The target is the biotin carboxyl carrier protein subunit of acetyl-CoA carboxylase from Peptoniphilaceae, or possibly one domain of it: MILRAPLPGKILRLCFKSGEEVKKGDVLCILESMKMEISISAPIGGVLQWKVDEGAVVMRGEIITAVNPR

The starting binder is a nanobody of 118 residues: EVQLVESGGGLVQPGRSLTLSCAASGFTVSDYIMGWYRQAPGKQRELVAAIIQSSTDYADSVKGRFTISRDNAKNSIYLQMNSLRPEDTALYYCARLGSLYDQDDEVWGQGTQVTVSS

A model of the two together, with the target as the first chain:
């Protein structure tokens, strides 16, 4: 499952490393947009693979991560 | 077709409450970041509250007074506005801002006027 940035902004924090298993509801990263901090949570459990680095500036709709169910 | 329809605006006295509603059609609100914006005359439009998944965030000027919520069964979002002040006077817009899953366009409602005056 591919996750995209819902707003343009900056990735403030990655809460997991690529290859780690996450559960539904885990906060994966914090996106700063328009002076708000948006928590992006895992919609399903699975193995996380980042497509961006911490500090990256992203556009709306840009791919940020994949969560692949086991 | 994709639509957002706002309601609940009006003229209220300071200190009173209003609830704004936004009914969505043509898409599922829980798949998107949804937000309320406001624009006062002569000012830039500002994001007031946003909801994505189970997370919410607010502009500093409304924290503790406004609450955004989502009702998935009614495919709607709401803005509960308490302790209203004259500075909250603005045209309030419901917006679909982005998706976690797709590259869909932003969608905006027509706006609903909130006027807070004695």
């Amino acid at each position: 499952m591919i996750l995209r940035a819902p707003l343009p902004g900056k990735i403030l924090r990655l809460c997991f490393k690529s290859g780690e298993e996450v559960k539904k509801g885990d906060v994966l990263c914090i996106l700063e947009s328009m002076k708000m901090e948006i928590s992006i949570s895992a919609p399903i459990g699975g193995v996380l693979q980042w497509k961006v680095d911490e500090g990256a500036v992203v556009m709306r709709g840009e791919i940020i991560t994949a969560v692949n169910p086991r | 077709e994709v639509q957002l329809v706002e309601s609940g605006g009006g003229l209220v006295q300071p200190g009173r409450s209003l609830t704004l509603s936004c009914a969505a059609s043509g898409f599922t609100v829980s798949d998107y970041i949804m937000g309320w914006y406001r624009q006062a005359p002569g000012k830039q439009r500002e994001l007031v509250a946003a909801i994505i998944q189970s997370s919410t965030d607010y502009a500093d000027s409304v924290k503790g007074r406004f609450t955004i919520s989502r009702d998935n069964a009614k495919n709607s979002i709401y803005l509960q506005m308490n302790s209203l002040r004259p500075e909250d006077t603005a045209l309030y817009y419901c917006a679909r801002l982005g998706s976690l899953y797709d590259q869909d366009d932003e969608v905006w409602g027509q706006g609903t006027q909130v006027t807070v005056s004695s």

The site combines target strands spanning Met1 to Arg4 and Met36 to Ser41 with nearby loops. Target Pro6, Leu7, Ile38 and Ile40 offer nonpolar surface, while Arg4 and Arg60 bring positive charge. The nanobody places CDR1 against Pro6, Leu7 and Ile38, CDR2 mainly along the Met36 strand, and CDR3 across the amino-terminal segment and the Arg60 loop; its framework meets Met34 and Met36. Numbering is sequential along each chain and follows no antibody scheme. All complexes are computed models, and the outcomes drawn from them are predictions, not measurements.

The first round introduces I52L in CDR2, and the variant ranks far better. Binder Ile52 lies against target Pro6, whereas Leu52 meets Ile38, and framework Tyr37 loses its contact with target Met34. Moving the branch point away from the backbone may let the side chain settle more comfortably into this nonpolar patch. This variant becomes the current lead.

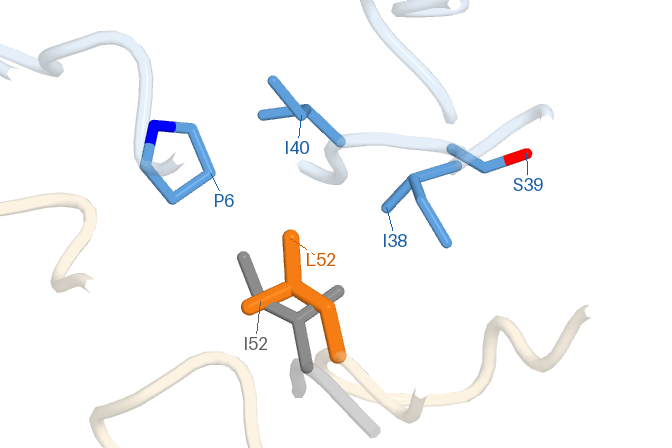
I52L is shown with the old side chain in gray, the new one in orange, and target Pro6, Ile38, Ser39 and Ile40 in blue. Throughout, dashed lines are the polar contacts of just the one model drawn; only those that persist from model to model count as bonds in the text.

With D102N/E106A in CDR3, the modelled interface improves. Before and after, binder residue 102 only grazes target Arg4, and residue 106 only grazes Arg60. The contacts do not explain why removing acids near arginines should help. Both substitutions are carried forward.

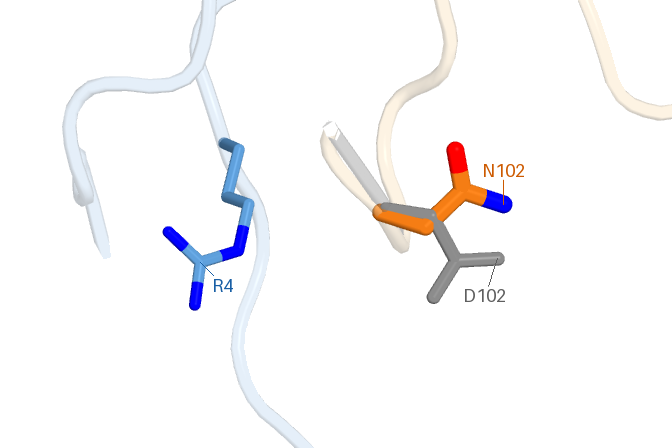
D102N is shown beside target Arg4.

D57M/Q103V ranks far worse and is discarded. In the current lead, binder Asp57 rests on target Met36 and hydrogen-bonds to the Glu37 backbone, while binder Gln103 lies against target Arg4 and Gly61. The variant cannot be placed reliably, so its contacts are unknown. Methionine is a poor hydrogen-bonding partner and valine lacks glutamine's reach, so either could contribute.

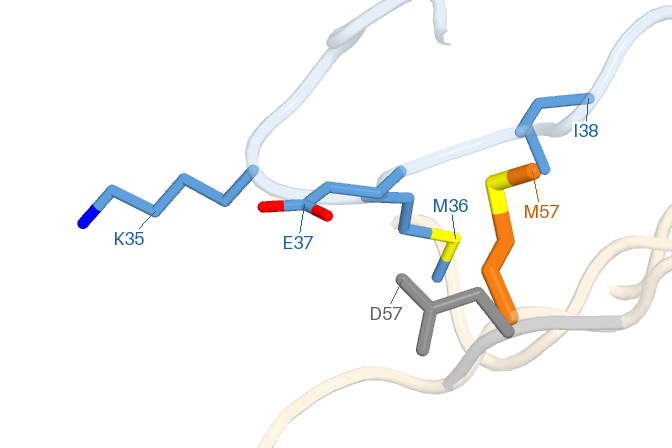
D57M is overlaid on the earlier design's pose, beside target Lys35 to Ile38.

The next round, Q103Y/D105N, ranks lower than the current lead. Binder Tyr103 keeps the packing against target Arg4 and Gly61 and adds a hydrogen bond to Arg4, while residue 105 stays at the margin of target Arg60. These contacts leave the decline unexplained, and show that an added hydrogen bond need not raise a design's rank. Neither substitution is kept.

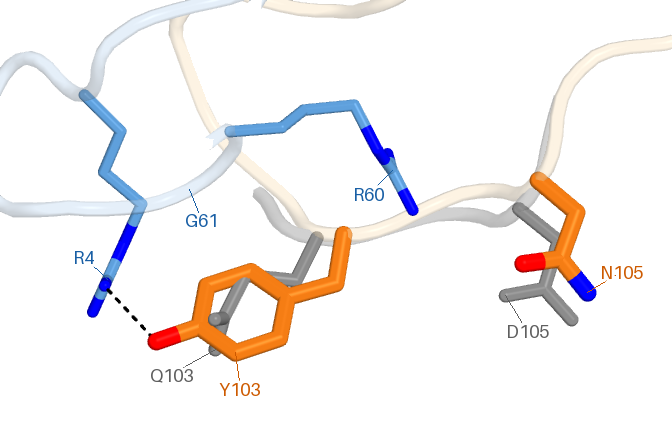
Q103Y/D105N is shown with target Arg4, Arg60 and Gly61.

With L100V, the modelled interface deteriorates. The main-chain hydrogen bond to target Arg4 survives, as does contact with Pro6, but the side chain trades target Ile40 for Leu3. Valine is probably too short to span Pro6 and Ile40 as leucine does, and the binder keeps Leu100.

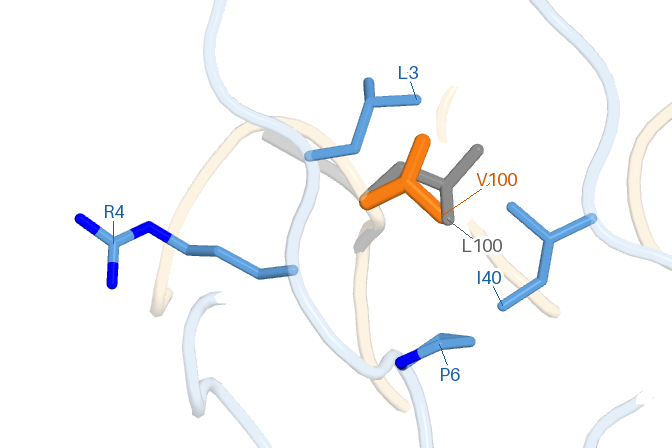
L100V is shown among target Leu3, Arg4, Pro6 and Ile40.

The reversion A106E ranks about the same, leaving the current lead unchanged. Either residue merely skims target Arg60, and binder Gln103 loses its packing against target Arg4 without evident cost. This indifference at position 106 suggests that D102N supplies the gain in the second round.

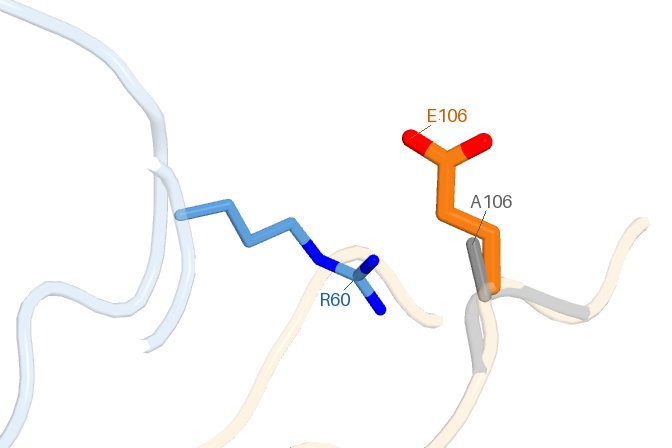
A106E is shown beside target Arg60.

Combining Q53R/D57N/Q103D/D105E gives a variant that ranks far lower. No dependable binding geometry emerges. The substitutions alter binder Gln53 and Asp57, which hydrogen-bond to the target backbone at Ser41 and Glu37 respectively, along with Gln103 and the peripheral Asp105. Disturbing CDR2 and CDR3 together may be the cause, but no single change can be blamed, and all are dropped.

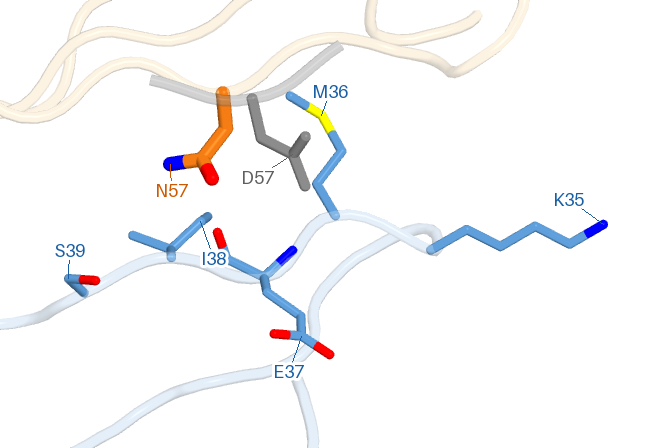
D57N is shown along target Lys35 to Ser39.

D57M/L97G/L100I/D104T also ranks far worse and is set aside. In the current lead, binder Leu97 covers target Leu7, Leu100 covers Pro6 and Ile40, and the backbones of binder residues 97 and 104 hydrogen-bond to target Arg60. The variant's placement is uncertain, but glycine would remove nonpolar surface and loosen CDR3, while Met57 would probably give up the bond to target Glu37.

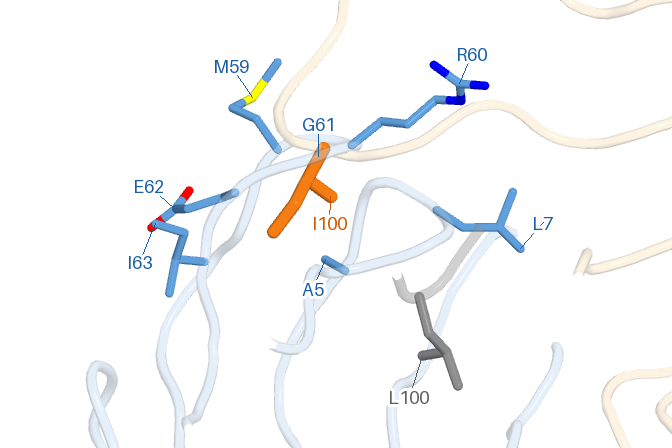
L100I is overlaid on the earlier design's pose, with target Ala5, Leu7 and Met59 to Ile63.

Under A50Y/G98D, the modelled interface deteriorates sharply. Binder Ala50 makes only slight contact with target Met36 and Ile38, as does Gly98 with Pro6 and Arg60, and the variant yields no trustworthy pose. Small residues can matter despite little contact: tyrosine may not fit, or the loop may need glycine's conformational freedom. Both original residues stay.

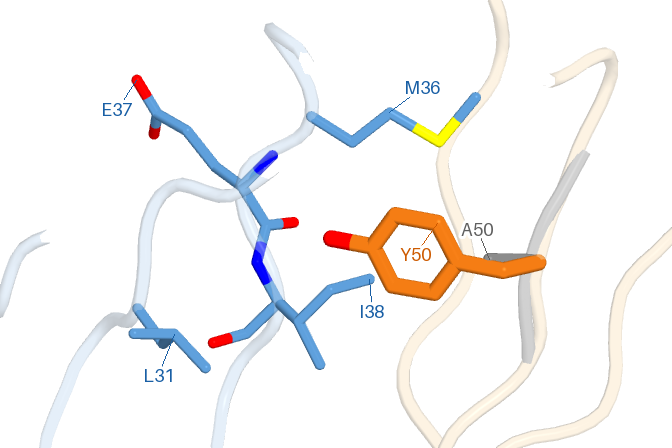
A50Y is overlaid on the earlier design's pose, near target Leu31, Met36, Glu37 and Ile38.

D57S/Y58M/L97I/N102S ranks higher and becomes the current lead. Binder Ser57 keeps the hydrogen bond to the target Glu37 backbone but no longer leans on Met36, and binder Ile97 preserves both the packing against target Leu7 and the backbone bond to Arg60. Residues 58 and 102 remain peripheral. Elsewhere, binder Tyr37 regains target Met34, binder Leu52 draws back from target Ile38, and binder Ser55 loses its packing and hydrogen bond at target Ser39. The gain may reflect a small reseating of the nanobody and cannot be assigned to one substitution.

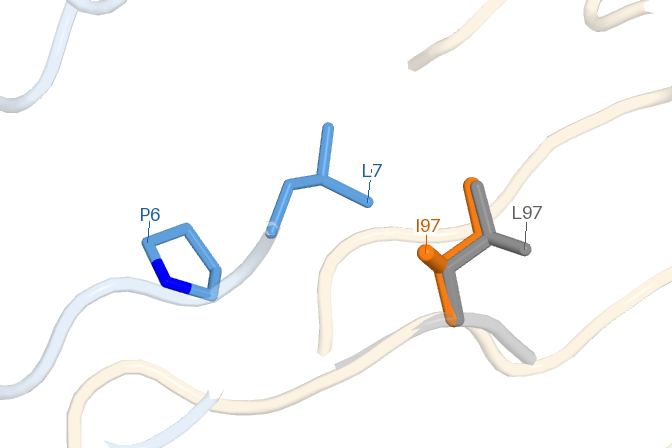
L97I is shown with target Pro6 and Leu7.

Against this lead, L52I/Q53G/S99D/Q103D ranks far lower and is rejected. Without a reliable model of its contacts, several explanations remain open. It reverses the favorable change at position 52, removes the side chain that engages target Ser41, and introduces acids at 99 and 103, the former near nonpolar target Pro6.

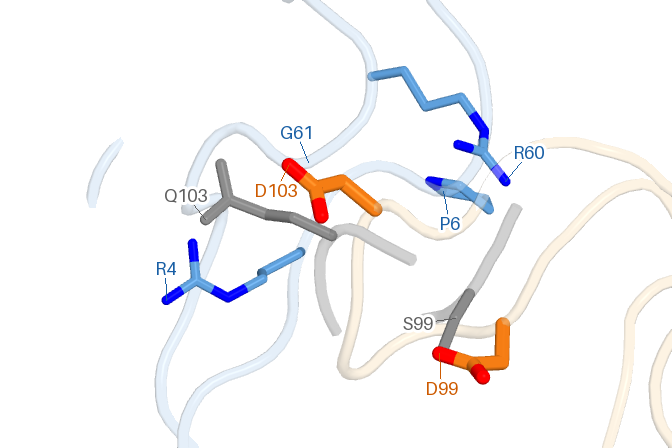
S99D/Q103D is shown with target Arg4, Pro6, Arg60 and Gly61.

Q103Y, now tested alone, ranks far worse. Binder Gln103 lies against target Arg4 and Gly61, whereas Tyr103 here rests on Arg60 instead. Because the earlier Tyr103 variant ranks lower even with the original contacts intact, the bulky ring may suit this position poorly in either arrangement. Glutamine is retained.

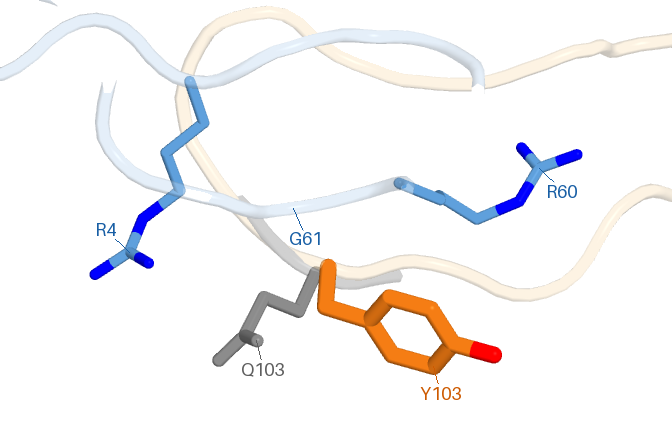
Q103Y is shown among target Arg4, Arg60 and Gly61.

For G98Y/L100Y/S102D/Q103D, the ranking is again far lower, and the current lead stands. The complex is too uncertain to read. Aromatic rings replacing binder Gly98 and Leu100 could crowd the surface around target Pro6, though their effect cannot be separated from that of the new aspartates.

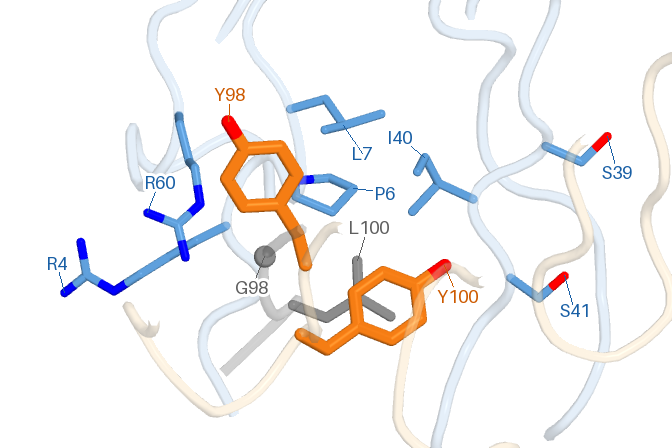
G98Y/L100Y is shown with target Arg4, Pro6, Leu7, Ser39 to Ser41 and Arg60.

With A59M/I97K, the modelled interface deteriorates greatly. Binder residue 59 still only brushes target Met36. Lys97 maintains contact with target Leu7 but loses the backbone hydrogen bond to Arg60, while binder Gly98 gains a main-chain bond to target Pro6. A positive charge near Leu7 and Arg60 may shift the loop unfavorably, although Met59 could also contribute. Neither is kept.

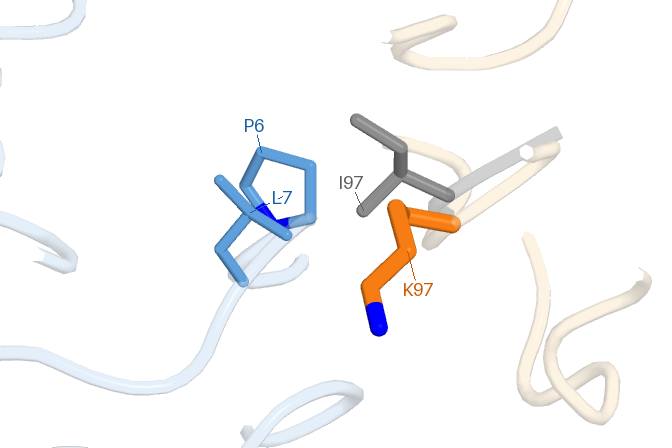
I97K is shown with target Pro6 and Leu7.

S102D/Q103D ranks worse and is not adopted. Binder residue 102 remains marginal to target Arg4, while Asp103 replaces glutamine's packing with glancing approaches to target Arg4, Arg60 and Gly61. Aspartate is probably too short here, and any attraction to the arginines appears not to compensate.

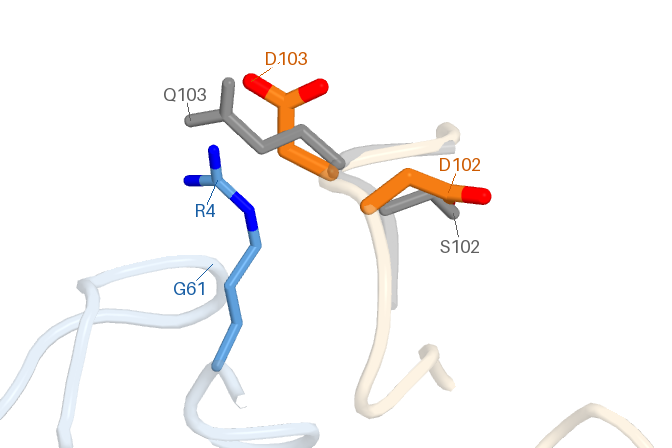
S102D/Q103D is shown beside target Arg4 and Gly61.

The pair A59Y/S99Y ranks far lower. Binder Ala59 sits at the edge of target Met36, and Ser99 at the edge of target Arg4, Ala5 and Pro6. The variant finds no convincing placement, perhaps because one or both positions lack room for a ring, and the small residues remain.

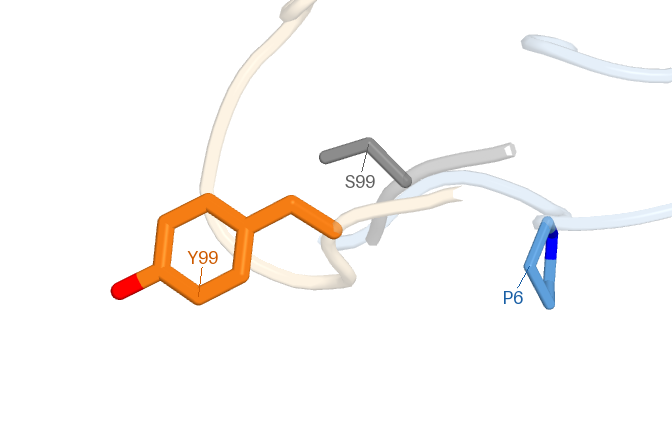
S99Y is shown beside target Pro6.

S55K/M58D/I97L/S99R likewise ranks far worse and is discarded. Its contacts cannot be assigned with confidence. Leu97 is accommodated in earlier leads, so suspicion falls more on the new charges at binder positions 55, 58 and 99, which in the current lead lightly touch target Ser39, Met36 and the Arg4 to Pro6 segment, respectively.

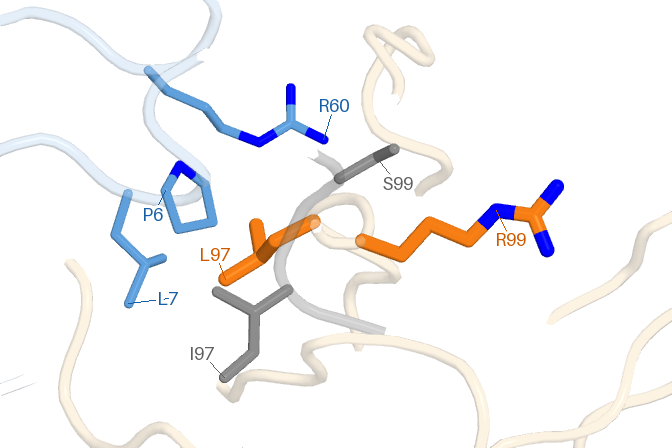
I97L/S99R is shown with target Pro6, Leu7 and Arg60.

I33L/A106E ranks better and is carried forward. In CDR1, Leu33 keeps isoleucine's contacts with target Pro6 and Leu7 but gives up Ile38, while binder residue 106 remains peripheral to target Arg60. Since A106E alone is neutral in an earlier lead, Leu33 is the likelier contributor, although the contacts do not show why.

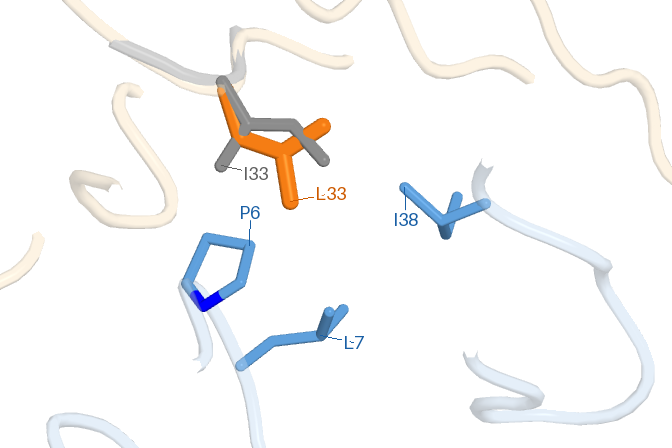
I33L is shown with target Pro6, Leu7 and Ile38.

This variant is the best design overall. It differs from the start by I33L/I52L/D57S/Y58M/L97I/D102S, ranks far higher, and has a confidently predicted interface. Its sequence is: EVQLVESGGGLVQPGRSLTLSCAASGFTVSDYLMGWYRQAPGKQRELVAAILQSSTSMADSVKGRFTISRDNAKNSIYLQMNSLRPEDTALYYCARIGSLYSQDDEVWGQGTQVTVSS

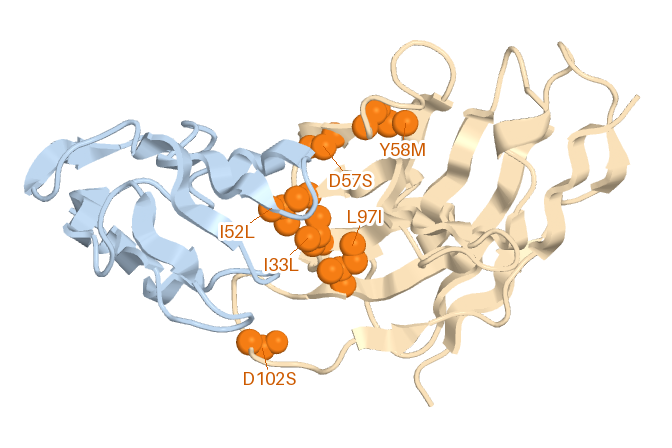
The final complex is shown with the target in pale blue, the binder in pale orange, and side chains that differ from the start as orange spheres.

Taken together, the predictions favor a binder that covers target Pro6, Leu7 and Ile40 with medium-sized aliphatic side chains: leucine at 33, isoleucine or leucine at 97, and leucine rather than valine at 100. Shape matters as well as hydrophobicity, since leucine is strongly preferred to isoleucine at 52 even though its close contact with target Ile38 does not persist. Binder Tyr37 and Leu47 cover the target's Met34 and Met36 patch, and Tyr101 meets target Leu3 and Pro43, though no round tests these positions.

Around this nonpolar center, the favored designs hydrogen-bond to the target backbone, using glutamine at 53 for Ser41 and a small polar residue, serine or aspartate, at 57 for Glu37. The CDR3 backbone engages target Arg4 through residue 100 and Arg60 through residues 97 and 104. Glutamine is favored at 103, where every variant that replaces it ranks lower, and a neutral polar residue appears preferable at 102, while 106 accepts alanine or glutamate. The predictions give no support to adding acids simply to face the arginines. They also argue against bulky or charged replacements at 50, 55, 59 and 97 to 99, although that evidence comes only from combined substitutions.